# Side-chain replacements in an antibody Fv modeled against a DUF1488 family protein

Target, a DUF1488 family protein: MNIYRHTFTAVCPNDAEVIVYSLEIRSPQMILVEHIKTATALIKEGYQEQIADELAERFGGDQVIKAVHQGVEIETVRLSG

Starting Fv: VH: EVQLVQSGAEVKKPGESLKISCKGSGYTSSIRRIGWVRQMPGKGLEWMGIINFANGYARYSPSFQGQVTISADKSITTAYLQWSSLKASDTAMYYCARLTFQIGSGEDHWGQGTLVTVSS VL: DIVMTQTPLSSPVTLGQPASISCRSSQSLSYLGVEIFLYWLQQRPGQPPRLLIYEISNRASGVPDRFSGSGAGTDFTLKISRVEAEDVGVYYCMQAFQLPYTFGGGTKVEIK

Folding the sequences together gives this model.
């Protein structure tokens, strides 16, 4: 089991603000670091739920992303099952 | 082991509603997402949208947004594709698919297809 | 949307001879040196599609080694080294670089 942590940014479609996301992936499978960096960097814009869905699709495992939207901290969880 | 079984072929008239189904069987806990793909007669594949079973949230390709409804029932591991008012141009083969785009993995499962014929 | 263009539209091939299918994307599928976002599907007559090649060059389970994929950036190729009767069908490339995911228009491989 590896735990990967990464910080990335994406633009909020609603107000065009740059949002900083904190990603954590807990995975029994090895994930290449360059793949995490690339997949998160490709996310230029999106709602947090959509971003979470895309990262869950690409990497699996148990995932959490966190960000602050207009002063409200939102934690989005996706479990592999 | 995972299998996707779709509902049977449909013959409909324009303006009628329709809901077709895609049921997962086998190791269904591994089915997190189901996509719908349209293939018009003699044409290629078109991605319609994806449903996430964990939250019931669908994401649509732009040309299908507002044209169909994709939904799911997690308790029976079933995805649905639904029209409120069919058009003749909806005549096509419809596939459901579980494609993993998980990096490092190359698994896929497809339903057998549901032929929908819409004619006067 | 990323447009995927396949050539040729039809590839009639003599049994035992090679076939080559091109797929071109409207924008690069490479990012930060990572080349993994291109897939190939096979659809035999009367059947649903199946995954053939994932991440440009990896064969899916049960796919014979006569199938190979290659490419980078915007240009990708599927090759069949020796076409067999069971290889008749339509081949599609698909990008998973960004949503919406999109398919090429298809290439029909047939025996002449």
């Amino acid at each position: 089991m590896n735990i990967y942590r990464h910080t990335f940014t994406a633009v909020c479609p609603n107000d065009a603000e740059v949002i900083v996301y904190s990603l954590e992936i807990r995975s029994p499978q090895m994930i290449l670091v360059e793949h995490i960096k690339t997949a998160t960097a490709l996310i230029k814009e999106g709602y947090q739920e959509q971003i979470a869905d895309e990262l869950a699709e690409r990497f699996g495992g148990d995932q959490v992303i966190k960000a602050v939207h207009q002063g409200v901290e939102i934690e989005t969880v996706r479990l592999s099952g | 082991e995972v299998q996707l079984v779709q509902s049977g072929a449909e013959v409909k008239k324009p303006g009628e509603s329709l809901k077709i189904s895609c049921k997962g069987s086998g190791y269904t806990s591994s089915i997190r997402r189901i996509g719908w793909v349209r293939q018009m007669p003699g044409k290629g594949l078109e991605w319609m949208g994806i449903i996430n079973f964990a939250n019931g949230y669908a994401r649509y390709s732009p040309s299908f947004q507002g044209q169909v409804t994709i939904s799911a029932d997690k308790s029976i591991t079933t995805a649905y594709l639904q029209w409120s008012s069919l058009k003749a141009s909806d005549t096509a083969m419809y596939y459901c698919a579980r494609l993993t785009f998980q990096i490092g993995s190359g698994e896929d499962h497809w339903g057998q297809g549901t032929l929908v014929t819409v004619s006067s | 949307d990323i447009v995927m263009t396949q050539t040729p539209l039809s590839s009639p091939v003599t049994l035992g001879q090679p076939a080559s299918i091109s797929c071109r994307s409207s924008q690069s599928l490479s990012y930060l040196g990572v080349e993994i976002f291109l897939y190939w599907l096979q659809q035999r007559p009367g059947q649903p599609p199946r995954l053939l090649i994932y991440e440009i060059s990896n064969r899916a389970s049960g796919v014979p080694d006569r199938f190979s994929g290659s490419g980078a950036g915007t240009d990708f190729t599927l090759k069949i080294s020796r076409v067999e009767a069971e290889d008749v069908g339509v081949y599609y490339c698909m990008q998973a670089f960004q949503l919406p995911y999109t398919f090429g228009g298809g290439t029909k491989v047939e025996i002449k």

The site was largely helical. Light-chain CDR-L1 covered target E34, H35, T38, A41 and L42, while the heavy chain faced the stretch from target D53 to F59. CDR-H3 and CDR-L3 converged on target R58. Residues are numbered sequentially along each chain, without an antibody numbering scheme.

All complexes were modeled, and all binding outcomes were predicted rather than measured. Each variant was built on the current lead, initially the starting Fv, and compared with it.

## Heavy-chain Q102Y

Relative to the starting Fv, heavy-chain Q102Y showed a loss of predicted affinity. The CDR-H3 glutamine had rested against target R58 and F59 and shared a main-chain hydrogen bond with E57. The variant could not be placed reliably, so crowding by the larger ring remained only a possibility.

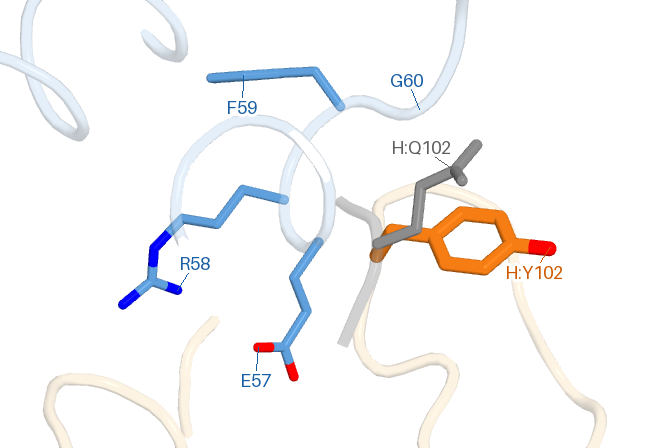
Heavy-chain Q102Y is overlaid on the earlier pose near target E57, R58 and F59, with the old side chain gray, the new one orange and target residues blue. The close-ups each come from a single predicted structure, whose polar contacts are dashed; the discussion ignores those that don't recur across predictions.

## Light-chain Y31D

According to the model, light-chain Y31D probably impaired recognition. The CDR-L1 tyrosine had covered target T38, A41 and L42 and hydrogen-bonded to K44. No dependable pose emerged, but a short, charged side chain plausibly suited this mostly nonpolar patch poorly.

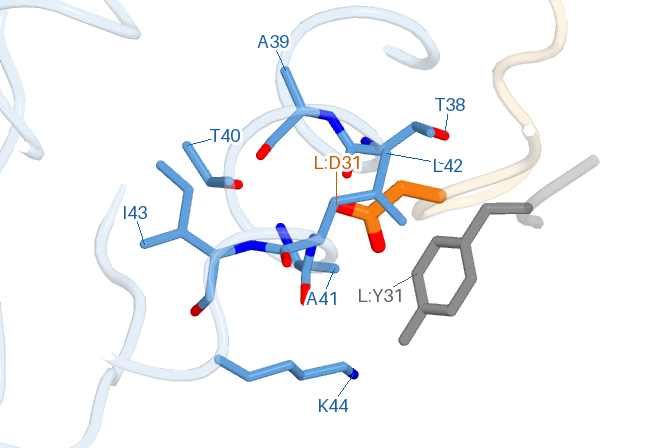
Light-chain Y31D is overlaid on the earlier pose near target T38, A41, L42 and K44.

## Heavy-chain N52Y

For heavy-chain N52Y, the predicted verdict was a large gain. The CDR-H2 asparagine had hydrogen-bonded to target D53, whereas tyrosine lay against Q50 and E54 and hydrogen-bonded to E54. Heavy-chain R32 also gained a salt bridge to target D53. The broader surface and new charge pair apparently outweighed lost hydrogen bonds at heavy-chain Q102 and light-chain Y31. This variant became the current lead.

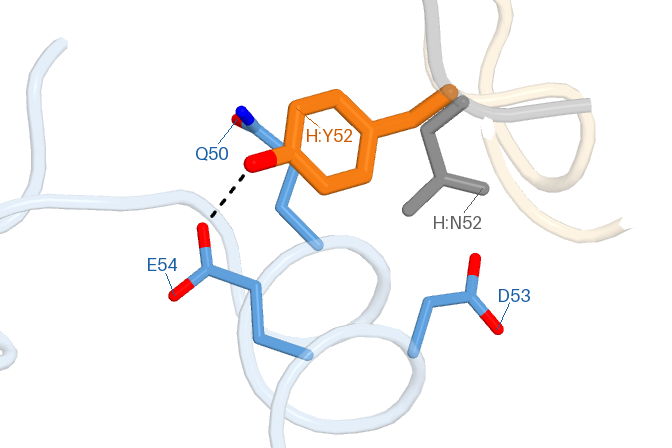
Heavy-chain N52Y is shown with target Q50, D53 and E54, with the old binder overlaid on the new pose.

## Heavy-chain R33T/N55Y and light-chain L99I

Compared with the current lead, the variant carrying heavy-chain R33T/N55Y and light-chain L99I lost predicted affinity. Threonine in CDR-H1 gave up the arginine's salt bridge to target E57, and neighboring heavy-chain R32 lost its bridge to target D53. Contacts at the other two positions changed little. The lost charge pairs may have outweighed a new one between heavy-chain R59 and target E54, although no replacement was isolated.

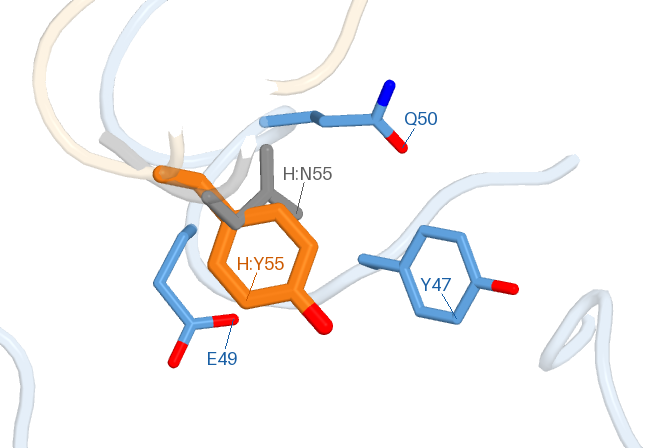
Heavy-chain N55Y is shown with target Y47, E49 and Q50.

## Heavy-chain A54K

The model indicated that heavy-chain A54K probably weakened recognition. The CDR-H2 alanine had only grazed target E49, D53 and R78. Lysine reached R78, and bringing two positive groups together may have cost more than the added contact returned.

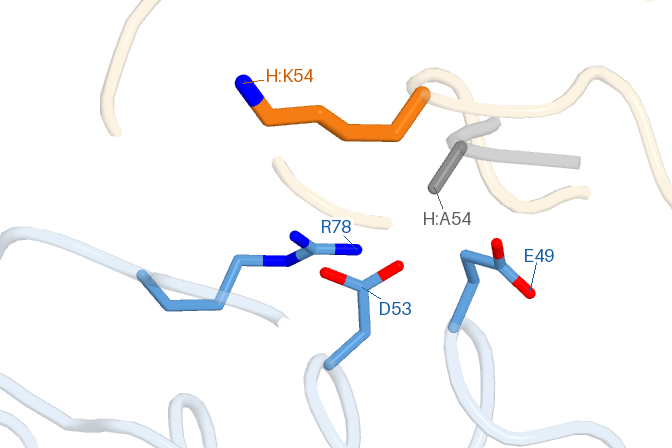
Heavy-chain A54K is shown with target E49, D53 and R78.

## Heavy-chain R32N/A54S and light-chain Y39R

Heavy-chain R32N/A54S and light-chain Y39R were assessed together, and the prediction was a large loss. Heavy-chain R32 had contacted target A56, E57 and R78, paired with D53 and hydrogen-bonded to the L79 backbone. The other two residues had been marginal contacts. Removing that arginine, or adding one near target R58, could have been responsible, but the pose was too uncertain to tell.

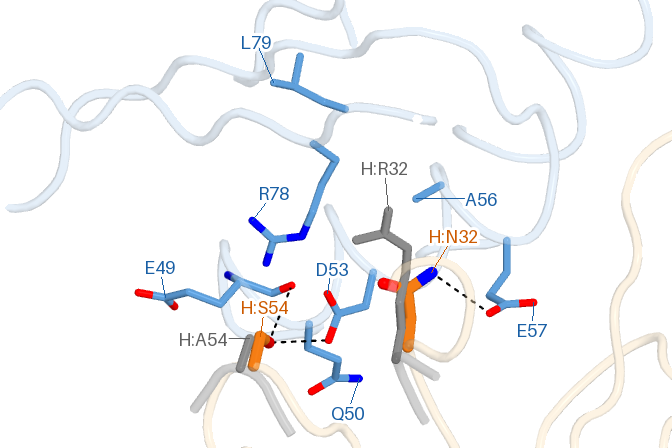
Heavy-chain R32N/A54S is shown with target residues including D53, A56, E57 and R78.

## Heavy-chain Y57I

Against the current lead, heavy-chain Y57I showed a gain in predicted affinity. The CDR-H2 tyrosine had leaned on target Y47 and Q50. Isoleucine kept the Y47 contact and made a backbone hydrogen bond to Q50, while heavy-chain N55 shifted from target E49 to Q50. The smaller side chain may have let the loop settle more favorably. The replacement was carried forward with heavy-chain N52Y.

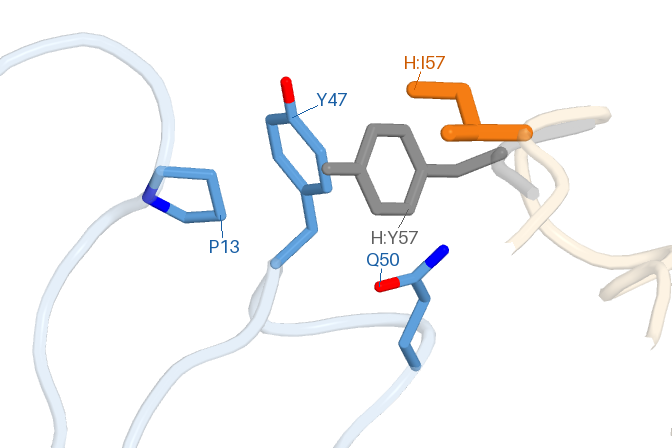
Heavy-chain Y57I is shown with target P13, Y47 and Q50.

## Light-chain A96D

In the model, light-chain A96D probably left recognition about the same. The CDR-L3 alanine had sat at the edge of target R58, whereas aspartate formed a salt bridge and a backbone hydrogen bond with it. The cost of shielding a charge from water, or the lost contact between heavy-chain T100 and target E57, may have offset these bonds. The replacement was not retained.

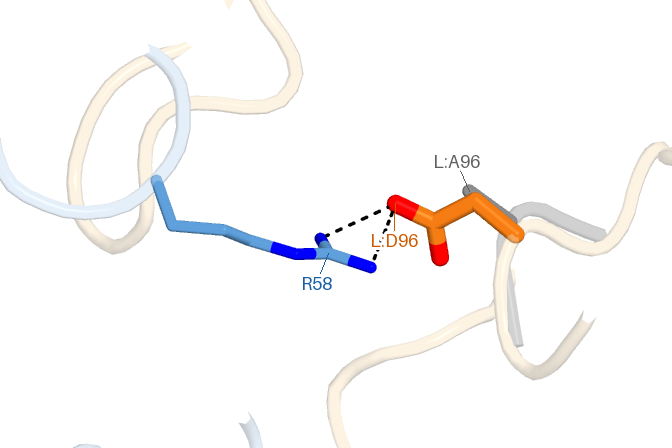
Light-chain A96D is shown with target R58.

## Heavy-chain A54R/N55S/T100P

For heavy-chain A54R/N55S/T100P, the computed verdict was a large loss. The new arginine sat close to target R78, another positive charge, echoing the earlier lysine. Serine traded contact with target Q50 for a hydrogen bond to D53, and the CDR-H3 proline kept little of the threonine's contact with target E57. Heavy-chain R32 also lost its bridge to target D53. Repulsion was a plausible contributor, but the effects could not be separated.

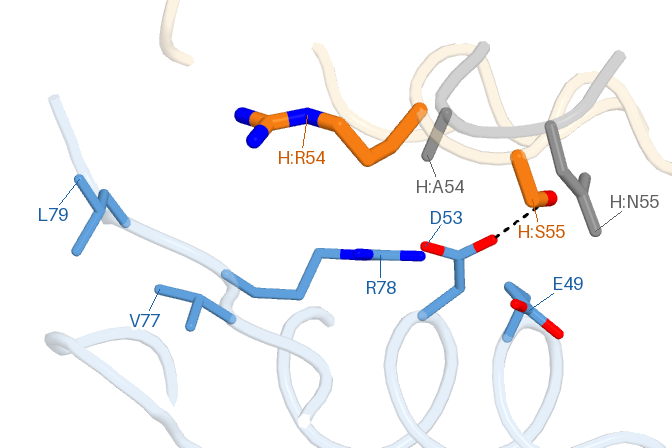
Heavy-chain A54R/N55S is shown near target E49, D53 and R78, with the old binder overlaid on the new pose.

## Heavy-chain R33S

Relative to the current lead, heavy-chain R33S lowered predicted affinity. A salt bridge to target E57 became a hydrogen bond, and heavy-chain R32 lost its bridge to target D53. Heavy-chain Y52 and N55 picked up contacts with that aspartate, but these apparently did not compensate for weaker charge pairing along the acidic helix.

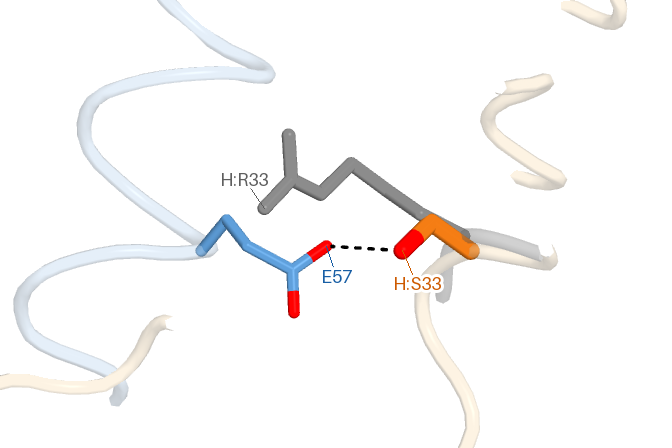
Heavy-chain R33S is shown with target E57, with the old binder overlaid on the new pose.

## Light-chain V34N

The model suggested that light-chain V34N probably impaired recognition. The CDR-L1 valine had fitted against target E34, H35 and T38. Asparagine added hydrogen bonds to T38 and the E34 backbone but lost H35. Because such bonds largely replace bonds to water, the nonpolar fit may have been worth more.

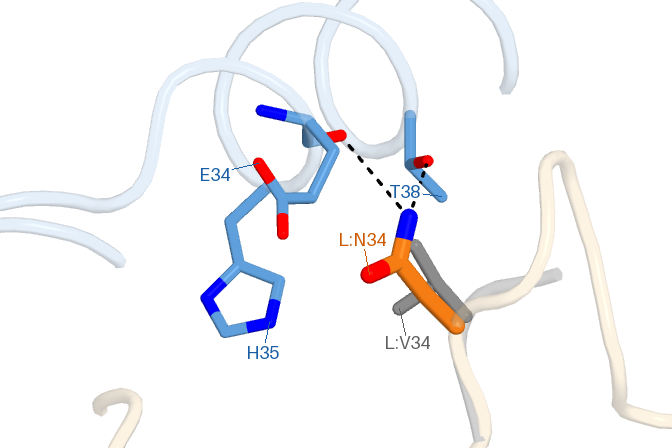
Light-chain V34N is shown with target E34, H35 and T38.

## Light-chain F37S

Light-chain F37S was assessed alone, and the prediction was a large loss. The CDR-L1 phenylalanine had spanned target T38, L42 and R58, linking both helical parts of the site. Serine only brushed L42, probably leaving a gap where the ring had been.

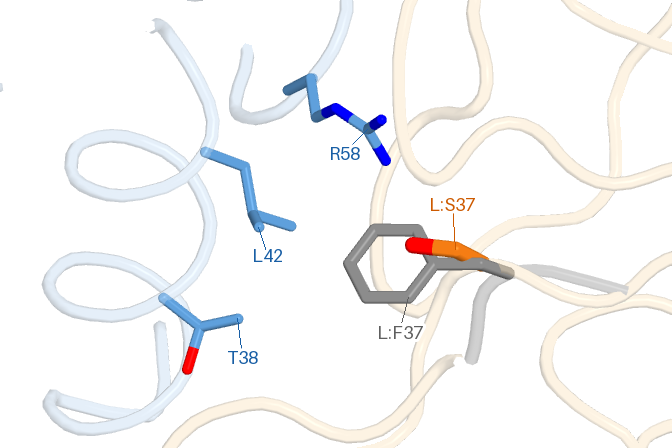
Light-chain F37S is shown with target T38, L42 and R58.

## Heavy-chain Y52L/N55T/T100S

Compared with the current lead, heavy-chain Y52L/N55T/T100S showed a steep drop in predicted affinity. Leucine touched target D53 but lacked the tyrosine's Q50 contact and E54 hydrogen bond. The new threonine made only glancing contacts, and the serine no longer held target E57. Heavy-chain R32 again lost its bridge to target D53. The drop probably reflected this general thinning of contacts, with no single replacement identifiable as the cause.

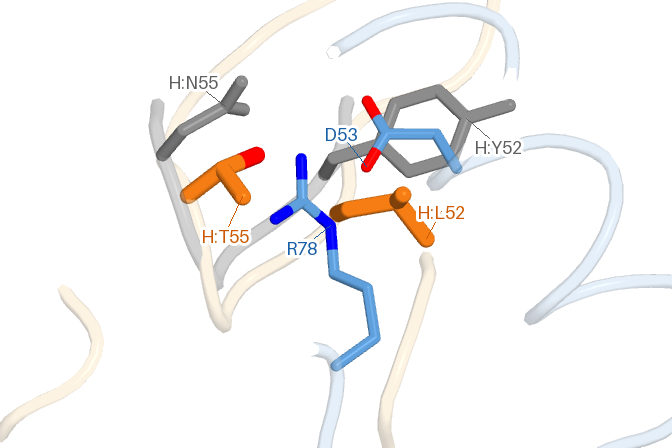
Heavy-chain Y52L/N55T is shown with target D53 and R78, with the old binder overlaid on the new pose.

## Heavy-chain R33S/N55S and light-chain Y31L

According to the model, heavy-chain R33S/N55S with light-chain Y31L probably enhanced recognition. Leucine preserved coverage of target T38, A41 and L42 and made a backbone hydrogen bond to T38. Heavy-chain S33 and S55 hydrogen-bonded to target E57 and D53, respectively, and heavy-chain Y52, A54 and I57 gained contacts. These changes may have outweighed the salt bridges lost at heavy-chain positions 32 and 33.

Heavy-chain R33S had been unfavorable alone, and the other two replacements were never isolated, so the gain could be assigned only to the combination. It became the current lead.

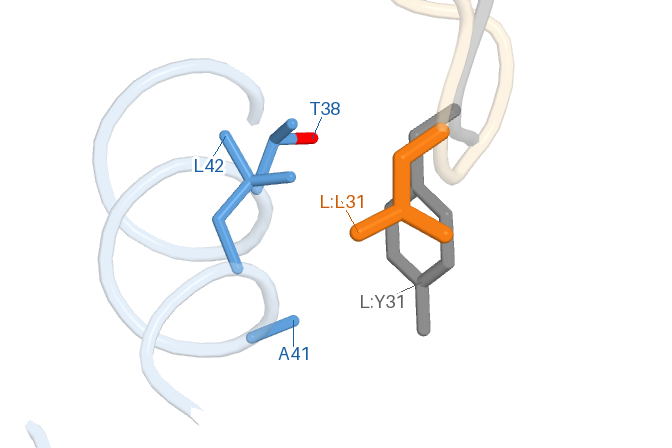
Light-chain Y31L is shown with target T38, A41 and L42.

## Heavy-chain Y52F/S55E and light-chain I36R

For heavy-chain Y52F/S55E with light-chain I36R, the predicted verdict was a large loss. The replacements removed the tyrosine hydroxyl, put a negative charge where serine had bonded to target D53, and put a positive charge where isoleucine had met target H35. Either charge could have been disruptive, but no reliable pose was available to support an explanation.

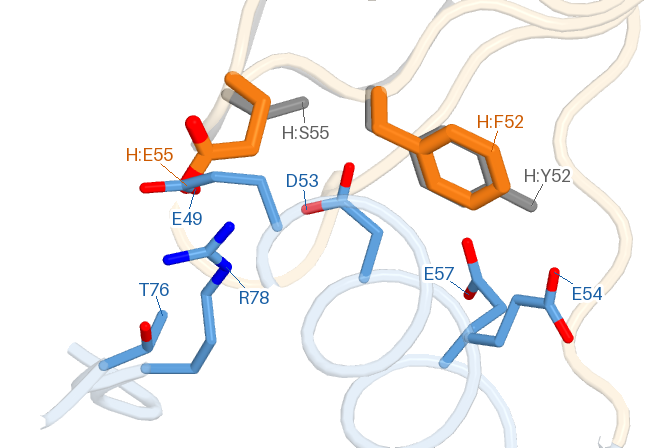
Heavy-chain Y52F/S55E is overlaid on the earlier pose near target D53, E54, E57 and R78.

## Final design and site preferences

The best design carried heavy-chain R33S/N52Y/N55S/Y57I and light-chain Y31L. It was predicted to bind far better than the starting Fv, and its interface was modeled with confidence.

Final Fv: VH: EVQLVQSGAEVKKPGESLKISCKGSGYTSSIRSIGWVRQMPGKGLEWMGIIYFASGIARYSPSFQGQVTISADKSITTAYLQWSSLKASDTAMYYCARLTFQIGSGEDHWGQGTLVTVSS VL: DIVMTQTPLSSPVTLGQPASISCRSSQSLSLLGVEIFLYWLQQRPGQPPRLLIYEISNRASGVPDRFSGSGAGTDFTLKISRVEAEDVGVYYCMQAFQLPYTFGGGTKVEIK

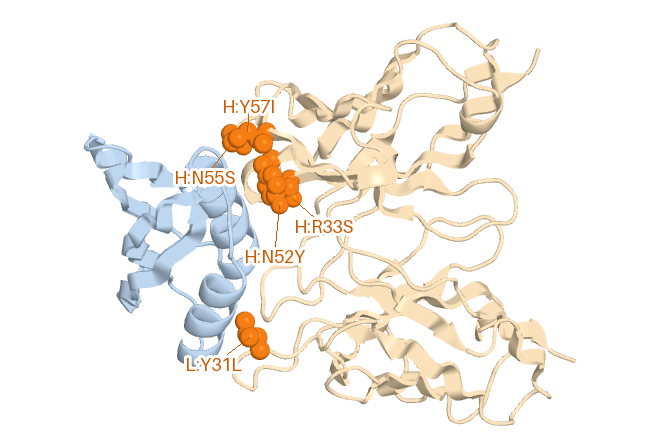
The final complex is shown with the target pale blue, the binder pale orange and side chains that differ from the start as orange spheres.

On the light chain, the predictions favored nonpolar side chains over target H35, T38, A41 and L42: a large ring at position 37, valine at 34, and leucine or tyrosine at 31. Small polar or acidic replacements at these positions were disfavored, even when they added hydrogen bonds. Target R58 was held by backbone hydrogen bonds from heavy-chain I103 and light-chain A96 and F97, and an added salt bridge brought no predicted benefit. Beside it, glutamine was preferred to tyrosine at heavy-chain position 102.

On the heavy chain, the predictions favored tyrosine at 52 and isoleucine at 57, packed near target D53 and Q50. The acidic target residues D53, E54 and E57 took polar or positive partners, finally heavy-chain S55, R59 and S33, although serine at 33 was favored over arginine only in combination. Heavy-chain position 54 fared best as alanine, and the predictions argued against a positive charge there, next to target R78.